The binder covered a patch of strands and adjoining loops on a MoaD/ThiS family protein from an uncultured archaeon. Nonpolar side chains lay there among charged and polar ones, and the patch extended toward the target's C-terminal tail.

The target sequence: MERNGTRETGRPGRPDIRLDGRKTAVVGRPGSVRELLALLKISPQEALVRVDGKIRPDGFGLAGAKKVEIIRVVFGG

The starting design, a minibinder of 87 residues: SKEQKRRIKRFFEPYIEDAKDIVEDSKKKGLSKEEALQKIINHVIETSPGVIANLFSPPPREYILEKAKRAIYEFFPDLVEEEMKKQ

Backbone model:
């Protein structure tokens, strides 16, 4: 009869992840900014990551994040 | 060093929204323009240490702080001033 607690095993939906403004599919659920960048093979020395409107350090956890924007900061030519 | 200036500008552009939020919060707390700027600089350094090390080479921390402050004034001269005046 009761169905509550098990609804939460469906977990919050995946965040909307964008790379330089384009929606990007990511396999798995990275737990942190650093893990996300590693999955995309992007060095943390080359990118900033905004989570829910604010730029966060690479150790920042992504649990519950709704929107993640990866902004590559290309240096040189 | 036009190329270096372009790199610095591109680095700070994504922080404009964060900077506006920091200034707004600073106004609520009664902080000065200089205190708000310092909070912006601290935020940038704390959230991008690898990028900063690439961009500025490994100088002492105080040098990085001064370079970042100078860059904000050069490329976004009215950012803090205009946000402090809003409403």
């Amino acid at each position: 009869m009761e169905r509550n607690g098990t609804r939460e095993t469906g977990r919050p939906g995946r965040p909307d992840i964008r790379l330089d403004g384009r929606k990007t599919a990511v396999v798995g659920r990275p737990g942190s900014v650093r893990e996300l960048l590693a999955l995309l093979k992007i060095s943390p020395q080359e990118a900033l990551v905004r989570v829910d409107g604010k730029i966060r350090p690479d150790g920042f956890g992504l649990a519950g994040a709704k929107k993640v924007e990866i902004i590559r900061v290309v240096f040189g030519g | 060093s036009k190329e270096q200036k372009r790199r610095i500008k591109r680095f700070f552009e994504p922080y404009i929204e964060d900077a506006k939020d920091i200034v707004e919060d600073s106004k609520k707390k009664g902080l000065s323009k200089e205190e708000a700027l310092q909070k912006i600089i601290n935020h940038v350094i704390e959230t991008s240490p690898g990028v900063i090390a690439n961009l500025f080479s490994p100088p002492p921390r105080e040098y990085i702080l001064e370079k970042a402050k100078r860059a904000i004034y050069e490329f976004f001269p009215d950012l803090v001033e205009e946000e402090m005046k809003k409403q």

Every structure and binding outcome here came from prediction, and none was measured.

At the start, the binder's first helix laid F11, P14, Y15 and D18 across target L48, R50, K54, I55 and I71. Its second helix placed H43 and T47 against target K54, I55 and R56, and its third reached target Q45, L48, V73 and F75. Each trial altered the working design, meaning the best one so far, and was compared with it. Swaps always refer to binder residues.

Trial 1 made the swaps R10F and D18T. R10 had grazed target V73 and V74, while D18 lay against target K54 and I55 and hydrogen-bonded to the I55 backbone. Introducing the pair brought a large decline in predicted binding, with no reliable placement on the target. Threonine is shorter than aspartate and uncharged, so it may have missed that hydrogen bond, though R10F could share the blame.

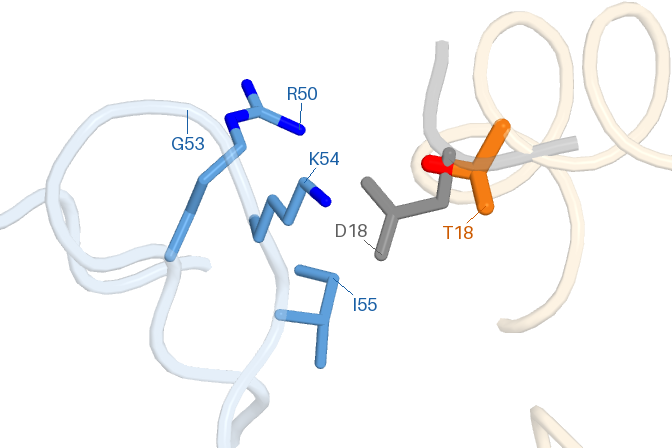
D18T near target R50, K54 and I55, with the old side chain gray, the new one orange and target residues blue. In every panel, a dashed line is a polar contact in that particular model; the text counts only contacts that most of the models share.

Trial 2 combined F11M, Y15W, E17D and V51L. F11, Y15 and V51 all met target L48, with Y15 also on target I55 and V51 on target Q45, V73 and F75; E17 had no lasting contact. The predicted effect on affinity was detrimental. W15 kept the tyrosine's partners, but neither M11 nor L51 held onto the target. All were still hydrophobic, which suggested that shape mattered too.

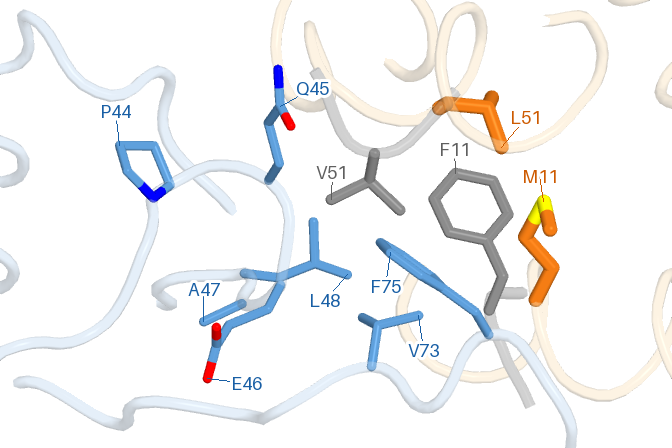
V51L and F11M beside target Q45, L48, V73 and F75.

Trial 3 tried F11P, Y15G, E17L and D18R, replacing both rings on target L48, the non-contacting E17 and the aspartate bonded to target I55. With these swaps, modelled affinity fell sharply, and no dependable complex emerged. Proline and glycine both tend to destabilize helices, and arginine brought positive charge toward target K54. Any of these might have been enough.

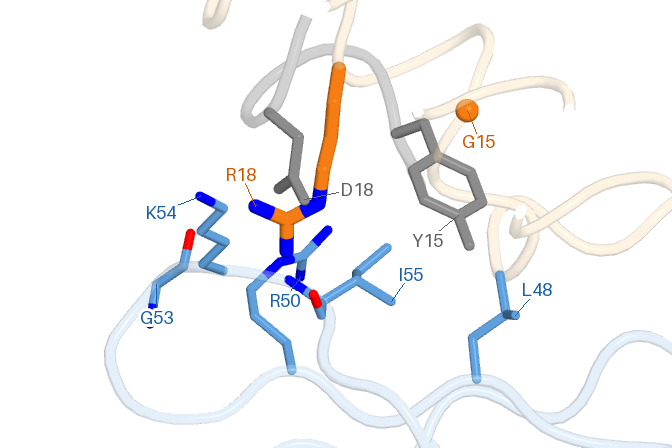
D18R and Y15G, overlaid on the earlier pose, with target L48, R50, K54 and I55.

Trial 4 brought together F11Y, P14A, Y15W and N54S. Alongside the two rings on target L48, P14 had rested on target L48 and I71, its backbone hydrogen-bonded to target R50. N54 only brushed target Q45 and F75. Against the working design, the variant was predicted to be far weaker, and its position was uncertain. W15 had kept its contacts in trial 2, so suspicion leaned toward the other swaps, perhaps a new hydroxyl or a smaller side chain near L48.

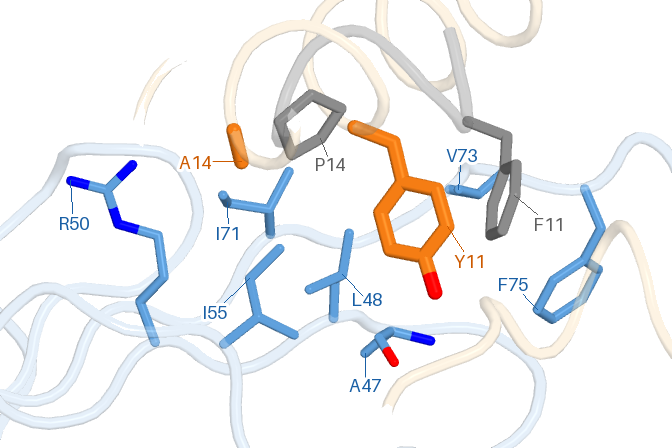
P14A and F11Y with target L48, R50, I71 and V73.

Trial 5 paired V51H with N54Y, changing the valine nestled among target Q45, L48, V73 and F75 and the lightly touching asparagine nearby. The result was a decline in predicted binding. H51 hydrogen-bonded to the backbone of target Q45 and E46 and kept F75, but left L48 and V73; Y54 found no stable partner. Binder F11 shifted from target L48 to F75, and R7 gained target G76. The new hydrogen bonds apparently did not repay the lost nonpolar packing.

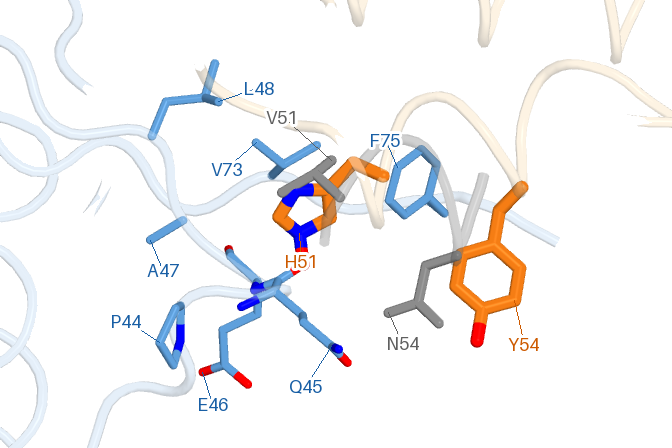
V51H and N54Y among target Q45, E46, L48, V73 and F75.

Trial 6 introduced R7F, F11Y, Y15D and E46D. R7 had leaned on target F75, F11 and Y15 on target L48, and binder E46 had just reached target P57. The expected effect on affinity was severely detrimental, leaving no trustworthy pose. One plausible cause was Y15D, since a carboxylate against leucine and isoleucine gives up water without gaining a polar partner.

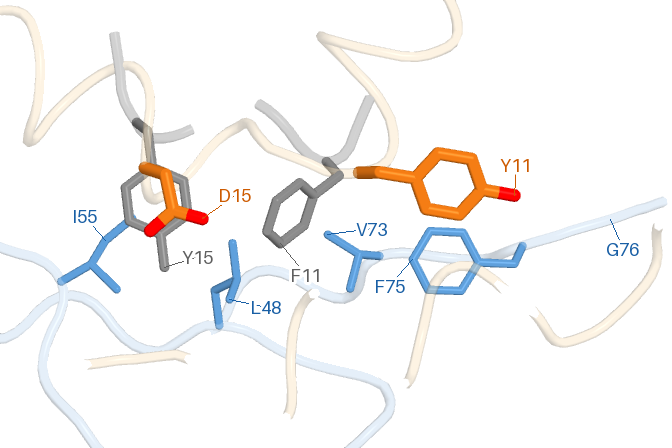
Y15D and F11Y, superimposed on the earlier pose, near target L48, I55 and F75.

Trial 7 made Q4T, P14H, P60K and R61I. Of the old residues, only P14 engaged the target, at L48, I71 and R50. Modified this way, the binder lost predicted affinity. Yet H14 kept the same packing and backbone hydrogen bond, and the other three positions stayed out of contact, so the contacts did not explain the loss.

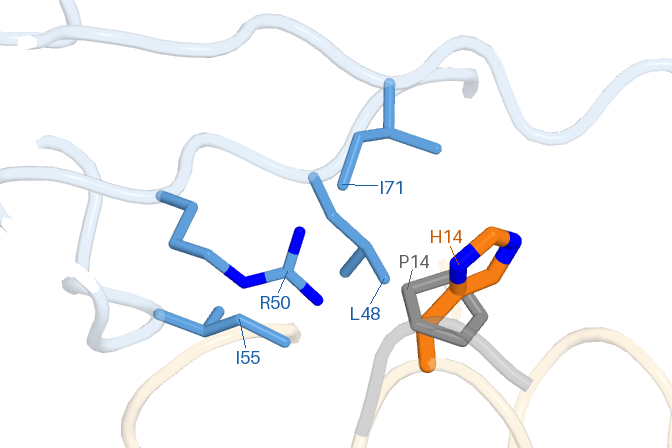
P14H beside target L48, R50, I55 and I71.

Trial 8 tested R7Q and L55I, at two positions that both pressed on target F75. Set against the working design, predicted binding was about equivalent, and the swaps were not kept. Q7 only skimmed target V73, V74 and F75, I55 of the binder settled on target V74, and T47 picked up target P57. This edge of the interface seemed able to trade one contact for another.

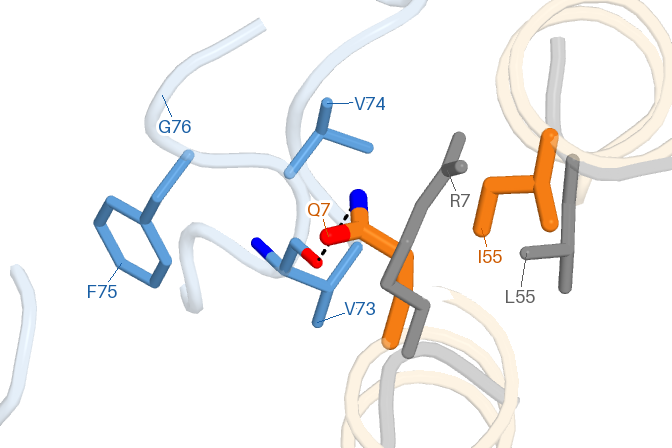
R7Q and L55I alongside target V73, V74 and F75.

Trial 9 combined R10A, T47I, V51M and L55F. R10 had been marginal, T47 sat on target I55 and R56, and V51 and L55 shared target F75. Together the swaps gave a steep decline in predicted binding, and no convincing arrangement was found. Three contacting side chains grew at once, so crowding was a reasonable guess. Every larger replacement for V51 had now appeared in a losing variant.

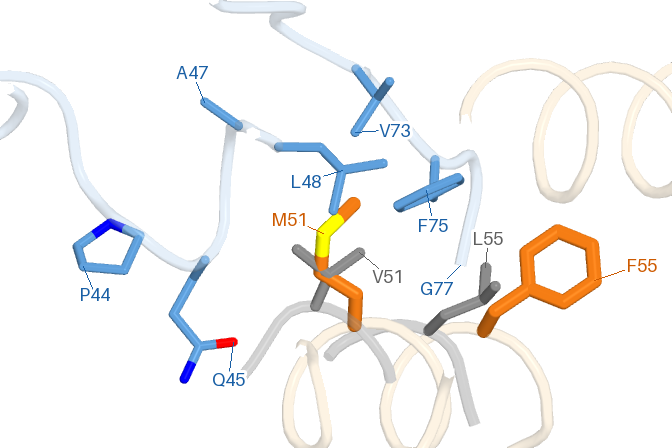
V51M and L55F near target Q45, L48, V73 and F75.

Trial 10 joined P14H to Y15F, neighbors that together covered target L48, I55 and I71. The computed effect on affinity was strongly detrimental, with no settled binding position. H14 had still docked in trial 7, which hinted that losing the tyrosine hydroxyl mattered, alone or with the histidine. However, Y15 had shown no hydrogen bond to the target, so the cause stayed unclear.

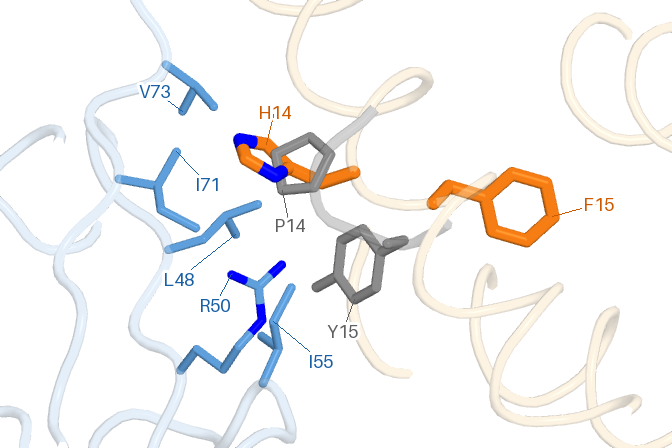
P14H and Y15F, laid onto the earlier pose, with target L48, R50, I55 and I71.

Trial 11 made P14Q and D18Y, at the residues hydrogen-bonded to target R50 and I55 respectively. Through these swaps, predicted affinity dropped a long way, and the binder could not be placed with confidence. Glutamine could in principle keep a bond made by the backbone, whereas a bulky tyrosine could hardly mimic aspartate. That made D18Y the likelier cause, though it was not isolated.

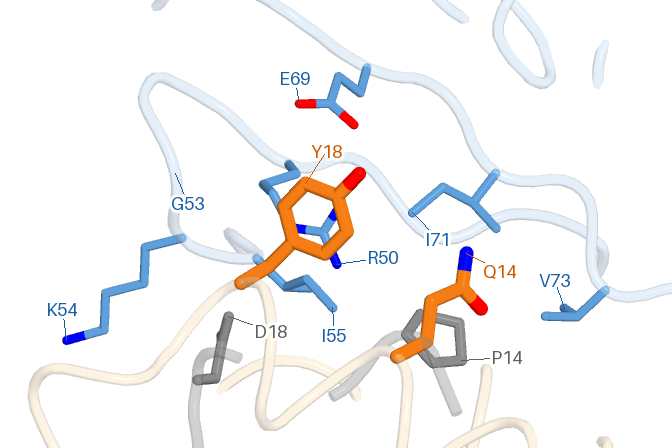
P14Q and D18Y, overlaid on the earlier pose, near target R50, K54, I55 and I71.

Trial 12 tried I16A in the first helix and P59V in a loop, where neither old residue had a regular target contact. Compared with the working design, the variant was predicted to be far stronger, and both swaps were carried forward. A16 and V59 also stayed off the target, but binder T47 gained target P57. That contact had appeared without benefit in trial 8, so the gain more likely came from how the binder folded or held its helices.

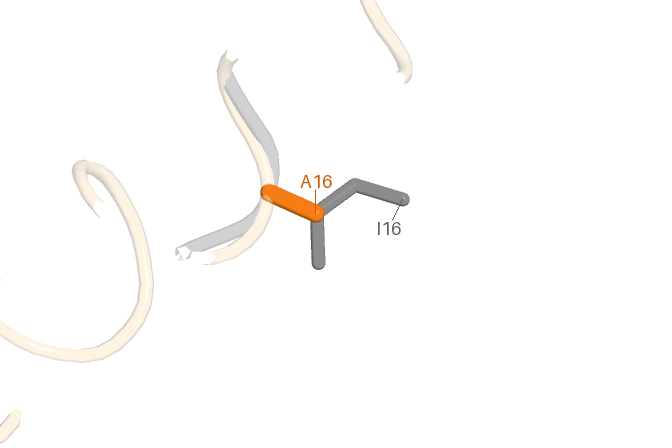
I16A, with no target residue close enough to draw.

Trial 13 introduced R10G, P14F, G50H and L55M. R10 and G50 had only fleeting contact with the target, P14 lay on target L48 and I71, and L55 on target F75. There was no real shift in predicted binding, so the working design stayed. G10 lost touch, H50 packed against target P44 and Q45, and F14 and M55 kept their predecessors' contacts. Proline was evidently not essential at position 14, at least in this background.

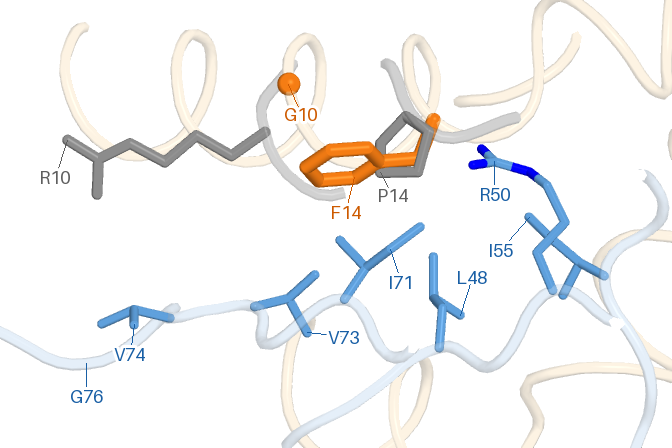
P14F and R10G with target L48, R50, I71, V73 and V74.

Trial 14 made K2E, P58S, Y63H and K67A, all at positions without sustained target contact. The predicted effect on affinity was beneficial, and all four entered the working design. None of the new residues engaged the target, and binder V51 even lost target L48. The contacts did not account for the gain; less positive charge facing a patch bearing lysine and arginines was one possibility, a more accommodating loop another.

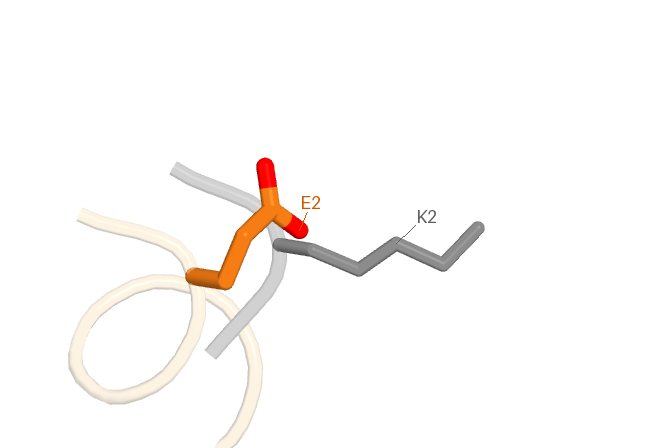
K2E, shown with no target residue in drawing range.

Trial 15 combined R7F, F11Y, D18M and L55E. By then R7 only grazed target F75 and L55 had no consistent contact, but F11 still met target L48 and D18 still bonded to target I55. With this modification, expected affinity fell heavily, and no credible pose remained. Methionine could not reproduce the aspartate's hydrogen bond, and F11Y had been in two earlier collapses, so either might have been responsible.

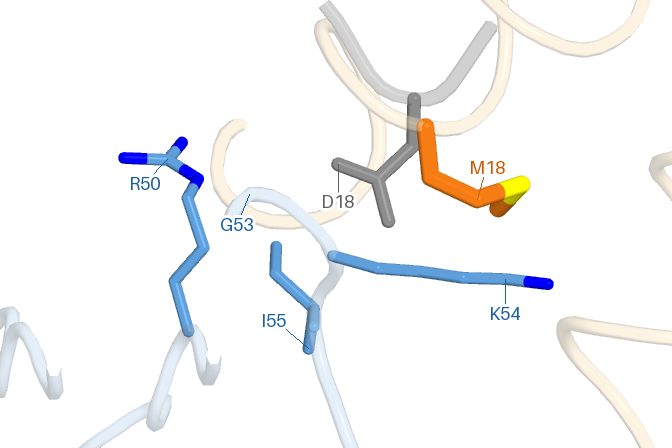
D18M, superimposed on the earlier pose, beside target R50, G53, K54 and I55.

Trial 16 paired F12L with A53Q, replacing two residues that made no steady contribution to the interface. Versus the working design, modelled binding was stronger, and both were adopted. L12 remained out of contact, Q53 lightly touched target Q45, and binder V51 gave up that same residue. So faint a contact explained little, and a change in the binder's internal packing may have contributed.

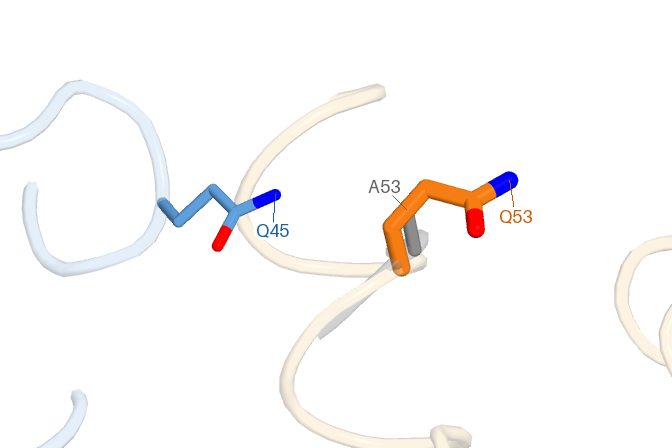
A53Q next to target Q45.

Trial 17 tested K5E, R61P, E66S and E74D, none at a position that held onto the target. Introducing them left predicted binding about the same, and they were not retained. The new residues stayed clear of the target too. Removing further positive residues, here along with an acidic one, brought no evident benefit.

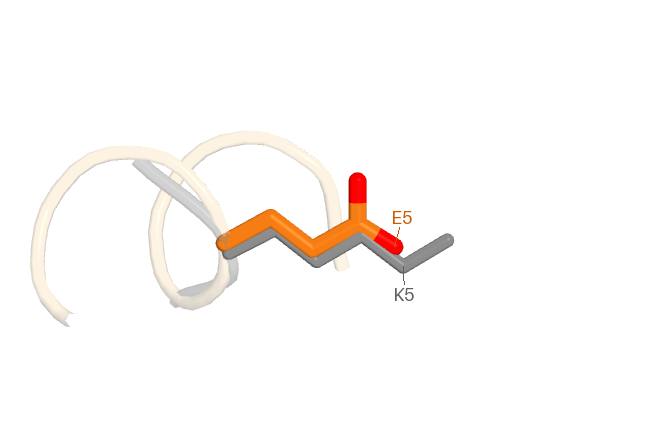
K5E, with no target residue near enough to be shown.

The best design overall came from trial 16. It carried K2E, F12L, I16A, A53Q, P58S, P59V, Y63H and K67A, and was predicted to bind far better than the start, with a confidently modelled interface.

Its sequence: SEEQKRRIKRFLEPYAEDAKDIVEDSKKKGLSKEEALQKIINHVIETSPGVIQNLFSSVPREHILEAAKRAIYEFFPDLVEEEMKKQ

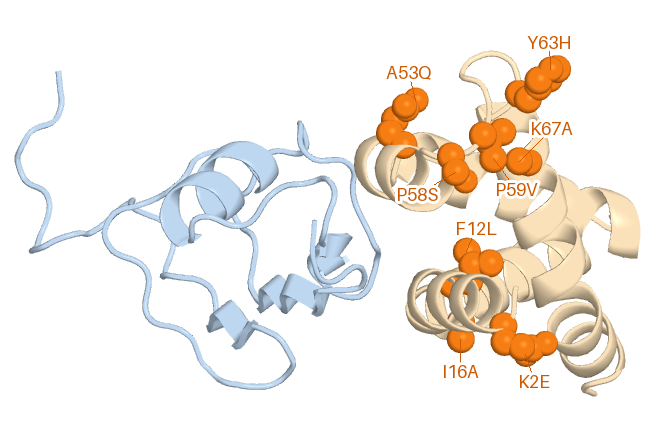
The whole final complex, with the target pale blue, the binder pale orange and side chains that differ from the start as orange spheres.

The predictions favored nonpolar cover for target L48, I55 and I71, supplied by binder F11, P14 and Y15. Position 14 could also take phenylalanine, keeping its backbone bond to target R50. They favored a short acidic side chain at 18, bonded to the target I55 backbone beside K54, and compact valine at 51 against target V73. Binder H43 and T47 completed the cover over target K54 to P57. At the edges, binder N54 bonded to the target Q45 backbone, while R10 and L55, both more tolerant positions, met target V73 to F75.

The changes to avoid were replacing D18, F11 or Y15, even with similar residues, and enlarging V51. Every variant that did so was predicted to be weaker, although each carried other swaps as well. All the predicted gains came from keeping those contacting residues and changing positions that had lain outside the interface.